# Reshaping a minibinder against the flagellar protein FliT

The starting design is a minibinder of 67 residues whose two helices lie against the largely helical surface of FliT, a flagellar protein from Paenibacillus.

Target sequence: MRSSSLLLEELAGLYKQVLEAPSFDRYEQVSEKMDQLYLDLSEKSFTAADKLTLEQIQNMHEKVIAVIQQEQKEIKNQINTMEMKKNVSNAYSTKASYTNDAFFVDIRN

Starting binder: MSKKSILKQIYELLAELKKAVESKDPEAAKELISEIQILLGLMNENKFSKGKKIANFFEKKLEGFNQ

This is the structural model for those sequences.
């Protein structure tokens, strides 16, 4: 079977491939291959020579996760903006039972 | 390509959401937000489920070098 150093090199290569243009989609394209490599590596004993490569892979993984977290944050921010616009529109729709002379407009622009 | 990426689906739904808000259609906007949140949940499922297993892998393997 393949050695632990060969499996680590393959895994590092996949992370480098994702990091060339990091995104959730790039990570997903390789995620099944990565899952299999992590499974194969879980059964391996590593030498001291492998430690540096393990640490490099861990660091690359953390970078990929940070990019994905930032992508989600940006999507959530756009949803929140649209929620605010929707709620302002809704407030105007639901005010029919209240007087307009005390009307408070909470519109930002 | 037969399978559309989650990110592409999310951005298409965001464009539809913008149109629904501009058209003052709060029921359509509510449905679109729900659909986007389902897709964000799928992103989280992949990230968090695998991320915990991967963190455990590194914790275990690197702990063996604490000499």
């Amino acid at each position: 079977m393949r050695s632990s150093s060969l499996l680590l090199e393959e895994l590092a290569g996949l992370y480098k491939q994702v990091l060339e243009a990091p995104s959730f989609d790039r990570y997903e394209q390789v995620s099944e291959k990565m899952d299999q490599l992590y499974l194969d590596l879980s059964e391996k004993s590593f030498t001291a020579a492998d430690k540096l490569t393990l640490e490099q892979i861990q660091n690359m993984h953390e970078k990929v996760i940070a990019v994905i977290q930032q992508e989600q944050k940006e999507i959530k921010n756009q949803i929140n903006t649209m929620e605010m616009k929707k709620n302002v529109s809704n407030a105007y729709s639901t005010k029919a039972s209240y007087t307009n002379d005390a009307f408070f407009v909470d519109i930002r622009n | 390509m037969s399978k559309k990426s989650i990110l592409k689906q999310i951005y298409e739904l965001l464009a539809e959401l913008k149109k629904a808000v501009e058209s003052k259609d709060p029921e359509a906007a509510k449905e679109l937000i729900s659909e986007i949140q389902i897709l964000l949940g799928l992103m989280n499922e992949n990230k968090f489920s695998k991320g915990k297993k991967i963190a455990n892998f590194f914790e275990k393997k690197l702990e063996g070098f604490n000499q």

All structures and binding outcomes here come from a computer model's view of the interface, not from measurement.

The binder's first helix runs from target F24 and D25 past I75 to M82. Its longer second helix returns along target I79 and Q72, forms a salt bridge from binder K50 to target D35, and ends with binder F57, F58, L62 and F65 against a patch built around target Y38, F46 and L54. This design is the first lead, and each round changes whichever design is the current lead.

## Round 1: K18→G and I36→M

With K18→G and I36→M, the design is predicted to bind worse. Binder K18 rests against target M82, which glycine hardly reaches, while methionine at 36 keeps isoleucine's contact with target I79. Binder Y11 also picks up target I75. Glycine removes packing surface and tends to loosen a helix, making it a plausible cause, although the two changes are not separated.

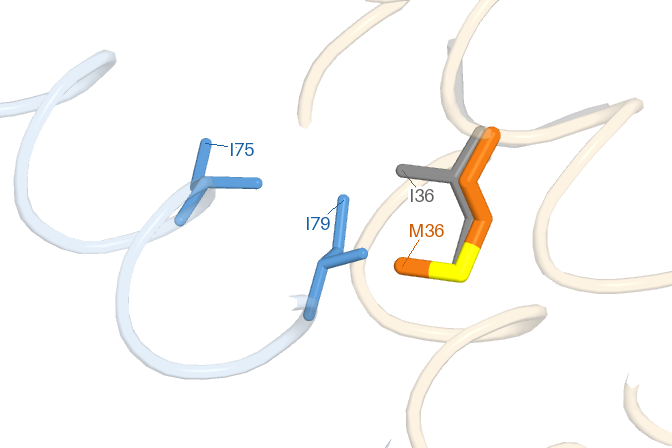
Binder I36→M beside target I75 and I79, with the old side chain in gray, the new one in orange and target residues in blue. In every panel, a dashed line is a polar contact in that particular model; the description keeps to bonds found in a majority of the models.

## Round 2: I10→P and F65→Y

Pairing I10→P with F65→Y gives a large predicted loss. In the current lead, binder I10 meets target I75, and binder F65 nestles among target F46, T47, A48, K51 and L54. The variant cannot be placed reliably, so its contacts are unknown. Proline may disrupt the first helix, and tyrosine's hydroxyl may fit poorly at 65.

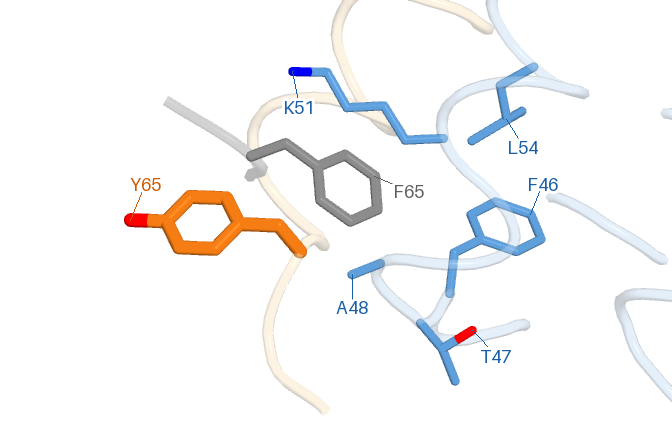
Binder F65→Y, overlaid on the lead's pose, with target F46, T47, A48, K51 and L54.

## Round 3: K30→Q, I33→V and F58→Y

Predicted binding is about the same after K30→Q, I33→V and F58→Y. Binder Q30 gains a hydrogen bond to target K86, and binder Y58 adds one to target Y38 while preserving the ring's packing. The smaller valine at 33 keeps target I79 but loses E83. These effects may cancel, or each may be small. None of the changes is kept.

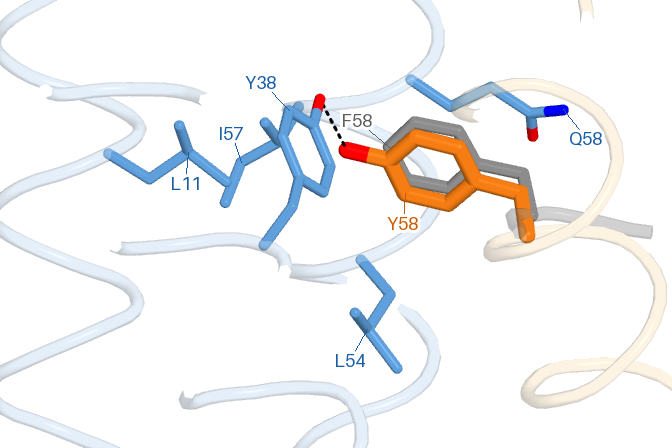
Binder F58→Y among target L11, Y38, L54, I57 and Q58.

## Round 4: I6→F and L62→S

The variant carrying I6→F and L62→S scores far below the current lead. Binder I6 originally touches target F24, and binder L62 lies against target L54 and E55. No dependable arrangement emerges for the variant. A small polar serine probably covers target L54 poorly, though the bulkier ring at 6 could also interfere.

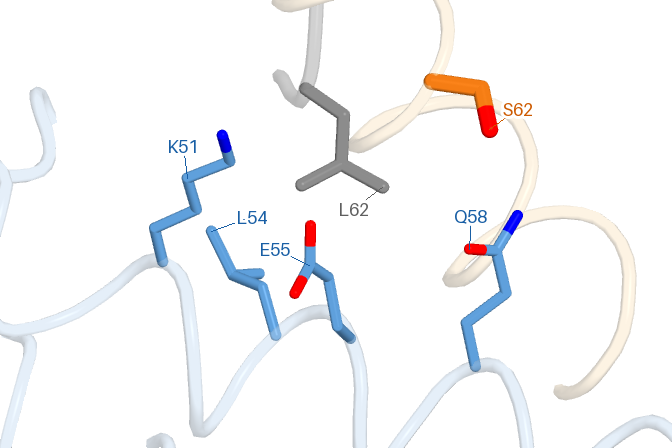
Binder L62→S, superimposed on the lead's pose, near target K51, L54, E55 and Q58.

## Round 5: K30→W and N44→H

Predicted binding is weaker with K30→W and N44→H. Binder K30 only grazes target K86, and tryptophan finds no lasting partner in its place. Histidine at 44 gives up asparagine's hydrogen bond to target Q72. That lost bond may contribute, and a new contact between binder K47 and target I68 does not appear to compensate.

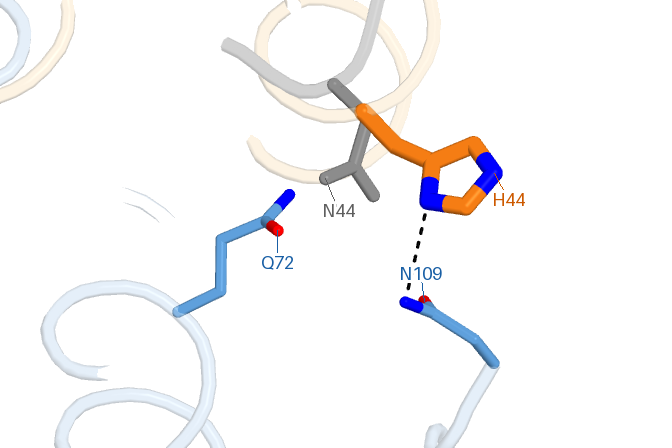
Binder N44→H with target Q72 and N109.

## Round 6: K24→R, L62→A and F65→R

Together, K24→R, L62→A and F65→R produce a steep predicted loss. Binder K24, in the loop between the helices, only brushes target S89, whereas binder L62 and F65 both cover target L54. The variant's placement is uncertain, but shrinking one hydrophobic side chain and charging its neighbour probably undermines this end of the interface.

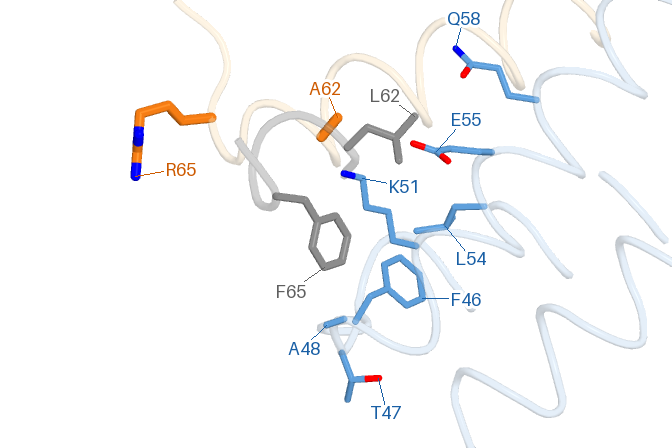
Binder F65→R and L62→A, laid over the lead's pose, with target F46, T47, A48, K51, L54, E55 and Q58.

## Round 7: I33→F and F57→G

A design with I33→F and F57→G is predicted to bind far more weakly. In the current lead, binder I33 contacts target I79 and E83, while binder F57 spans target Y38, L41, S42, F46 and L54. Glycine removes that whole ring, and phenylalanine might crowd position 33. Without a trustworthy structure of the variant, both explanations remain inferences.

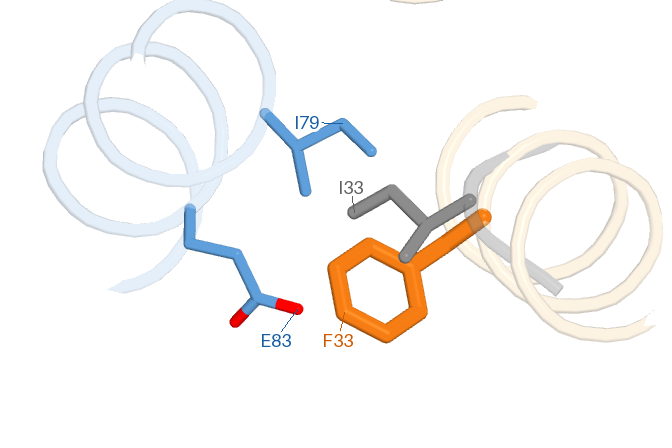
Binder I33→F, overlaid on the lead's pose, beside target I79 and E83.

## Round 8: M43→Q, N44→H and F57→E

The combination of M43→Q, N44→H and F57→E is predicted to bind much worse. Before the changes, binder M43 sits against target F24 and Q72, and binder N44 hydrogen bonds to the latter. The model settles on no clear complex afterwards. Putting glutamate's charge beside target Y38 and F46 is likely costly, although the other changes may share the blame.

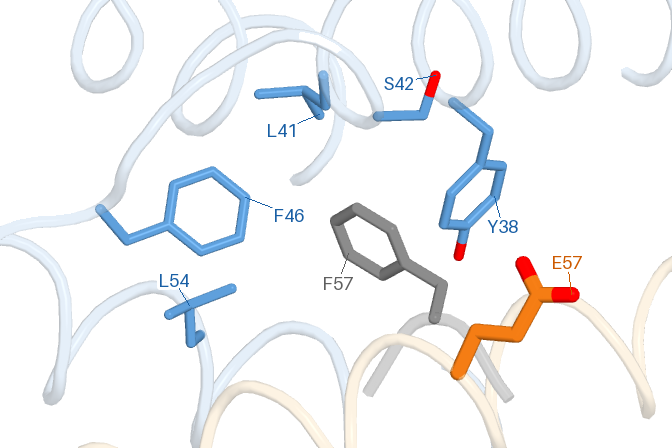
Binder F57→E with target Y38, L41, S42, F46 and L54.

## Round 9: L7→A, P26→T and N46→M

With L7→A, P26→T and N46→M, the design is predicted to bind better. Alanine at 7 retains contact with target F24 and D25, and the backbones of binder residues 6 and 7 now hydrogen bond to target E28. Methionine at 46 trades asparagine's hydrogen bond to target E28 for packing against target F24, Y27 and E28. Binder T26 settles against target K86, and binder Y11 engages target E71 and I75, although binder L40 loses target Q72.

Perhaps the smaller alanine lets the backbone approach while methionine covers the target's aromatic rings, but no change can be credited alone. All three carry forward into the new lead.

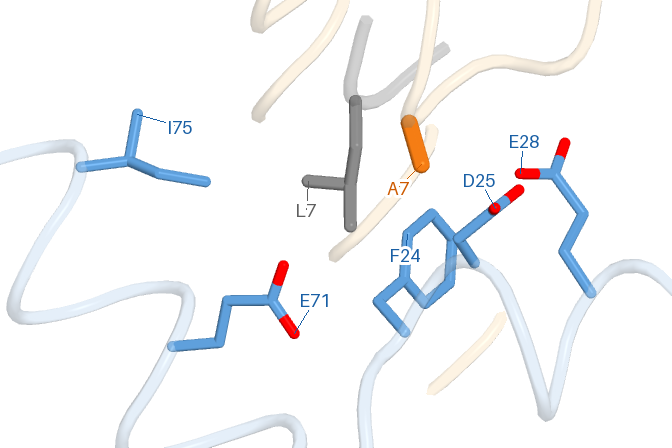
Binder L7→A near target F24, D25, E28, E71 and I75.

## Round 10: A7→R and M43→H

Introducing A7→R and M43→H makes predicted binding far weaker. Arginine forms salt bridges with target D25 and E71, yet the backbone hydrogen bonds to target E28 disappear, and binder I6 and M46 both leave target F24. Histidine at 43 keeps target F24 and Q72 but loses E71 and I75. Attractive charge pairs seem unable to repay the disruption of a close fit.

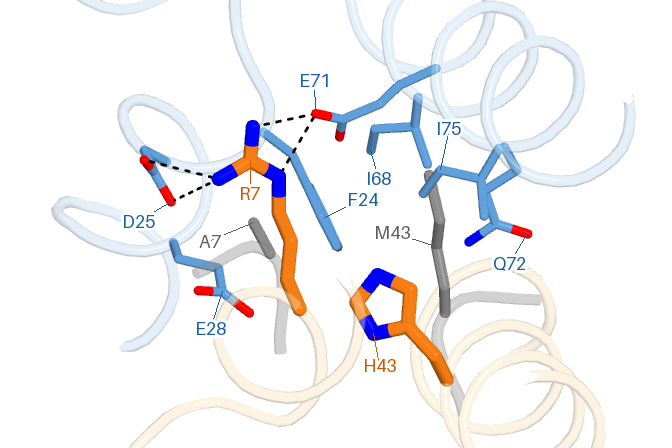
Binder M43→H and A7→R among target F24, D25, E28, I68, E71, Q72 and I75.

## Round 11: Y11→M and L40→M

The pair Y11→M and L40→M scores below the current lead. Binder Y11 offers a hydrogen bond to target E71 and packing against target I75, and methionine maintains neither. Binder M40 gains contact with target Q72, but packing against target E28, D35 and K86 slips elsewhere. Tyrosine's combination of ring and hydroxyl may suit its partly polar site better.

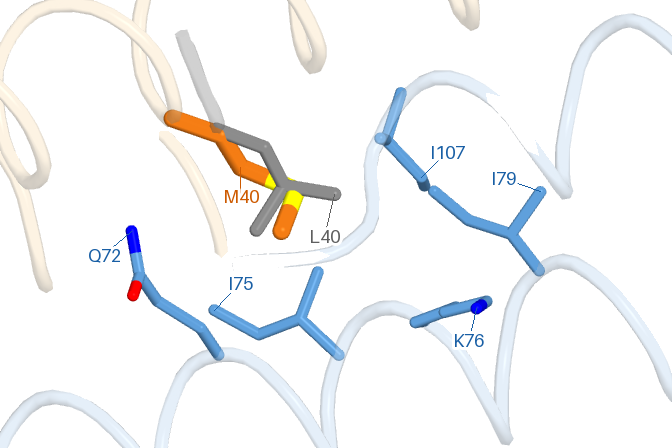
Binder L40→M with target Q72, I75, K76, I79 and I107.

## Round 12: I33→A and K61→Y

A predicted loss follows I33→A and K61→Y. Binder I33 reaches target I79, E83 and K86, whereas alanine scarcely meets the first two, and nearby binder V21 and T26 also shed contacts. Tyrosine at 61 stays against target F46 but lacks lysine's hydrogen bonds to the backbone of target S42 and K44. Thinner packing around position 33 is a plausible cause, though it is not isolated.

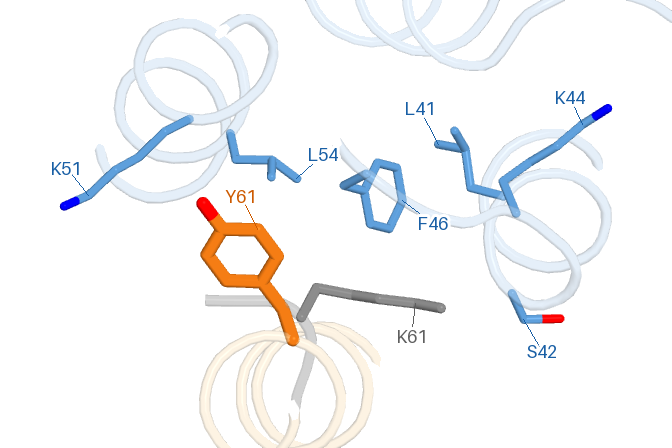
Binder K61→Y beside target L41, S42, K44, F46, K51 and L54.

## Round 13: K8→N, K61→E and F65→D

After K8→N, K61→E and F65→D, the design is predicted to bind more weakly. Binder N8 merely skims target D25, and binder E61 retains only target F46. Aspartate at 65 holds none of the ring's contacts with target F46, T47, A48 and K51. A short, charged side chain appears ill suited to filling that site.

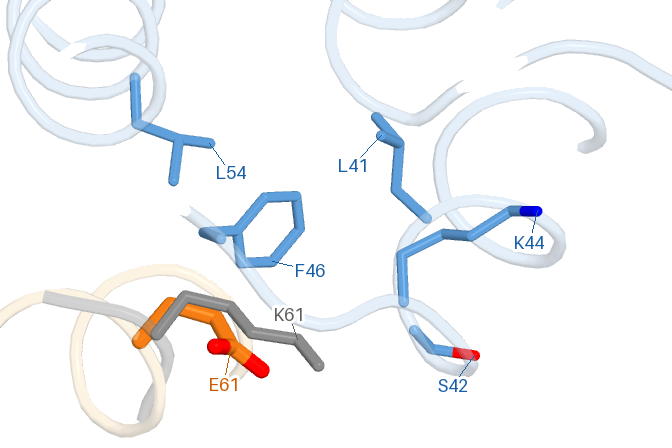
Binder K61→E near target L41, S42, K44, F46 and L54.

## Round 14: Y11→E, F58→Y and F65→K

The variant with Y11→E, F58→Y and F65→K is predicted to bind worse. Glutamate at 11 lets go of target E71 and I75, possibly repelled by the former, and lysine at 65 makes no stable contact. Binder Y58 again hydrogen bonds to target Y38. Because that change was part of the neutral round 3, suspicion falls mainly on the two lost rings.

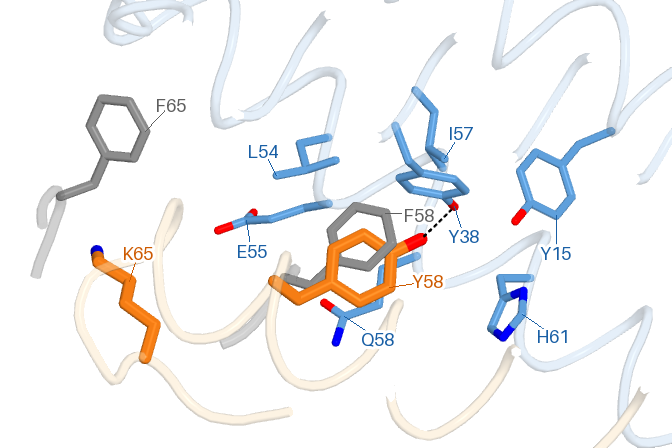
Binder F58→Y and F65→K with target Y15, Y38, L54, E55, I57, Q58 and H61.

## Round 15: N44→T, I54→M and F58→T

Combining N44→T, I54→M and F58→T brings a large predicted loss. Binder T44 preserves the hydrogen bond to target Q72, and binder M54 extends its reach to target Y15 and I57. Threonine at 58 hydrogen bonds to target Q58 but abandons target Y38, L54 and I57. Farther away, binder V21 loses target M82 and K85. The missing aromatic packing at 58 is a likely cause.

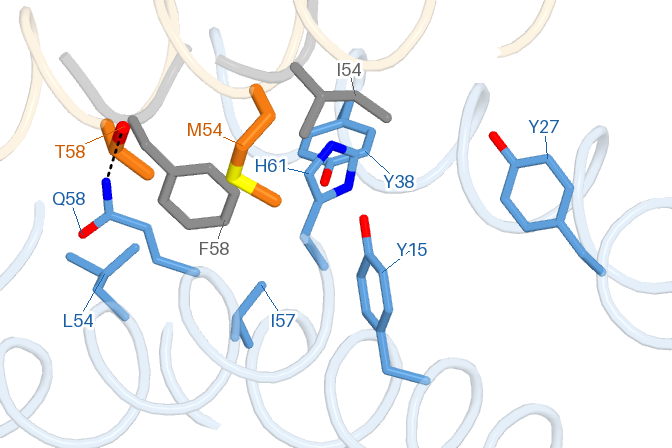
Binder I54→M and F58→T among target Y15, Y27, Y38, L54, I57, Q58 and H61.

## Round 16: K47→G and K61→Q

With K47→G and K61→Q, the design is predicted to bind more tightly. Glycine gives up most of lysine's contact with target I65, I68 and Q69, along with its hydrogen bond to target Q72. Meanwhile, binder F48 gains target Q69, and the backbone of binder G51 hydrogen bonds to target H61. Glutamine at 61 keeps only target F46, binder F65 regains target L54, and binder F57 loses target L41.

Removing the long side chain at 47 may let the helix seat more closely, though the two changes are not tested apart. Both are kept.

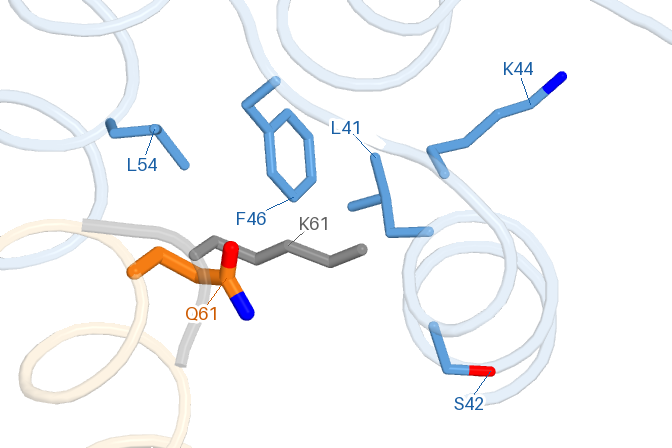
Binder K61→Q beside target L41, S42, K44, F46 and L54.

## The design with L7→A, P26→T, N46→M, K47→G and K61→Q

The best design combines the changes from rounds 9 and 16. It is predicted to bind far better than the start, and its interface is modelled with confidence.

Final binder: MSKKSIAKQIYELLAELKKAVESKDTEAAKELISEIQILLGLMNEMGFSKGKKIANFFEKQLEGFNQ

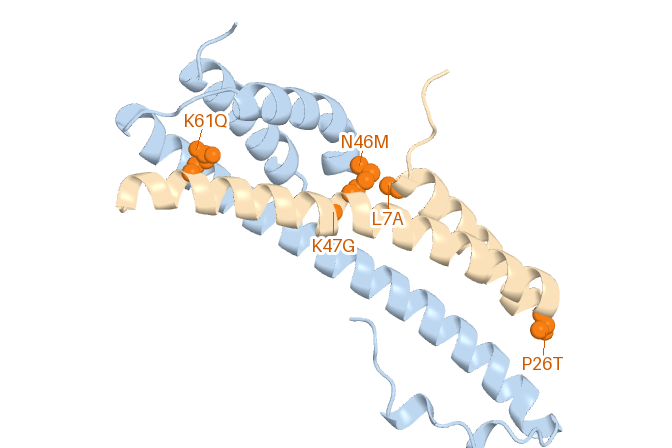
The whole final complex, with the target in pale blue, the binder in pale orange and side chains that differ from the start as orange spheres.

## What FliT wants from a binder

The predictions favor large hydrophobic side chains at binder positions 57, 58, 62 and 65, covering target Y38, F46 and L54. Every variant that makes one of these small or charged scores below its lead, though always alongside other changes. Tyrosine appears tolerated at 58, while phenylalanine remains the safer choice at 65.

Around target F24 and E28, the favored arrangement has a small residue at binder 7, methionines at 43 and 46, and a backbone close enough to hydrogen bond. Along the target helix from E71 to K86, it has tyrosine at binder 11 and medium aliphatic side chains at 10, 33, 36 and 40. Binder K50 keeps its salt bridge to target D35, but the lysines at binder 47 and 61 can give way together to glycine and glutamine, despite the hydrogen bonds lost.

The predictions argue against proline within the first helix, a bulky charged residue at binder 7, and trading hydrophobic coverage for an extra polar contact. They favor trimming a side chain mainly where its neighbours and the backbone can then meet the target.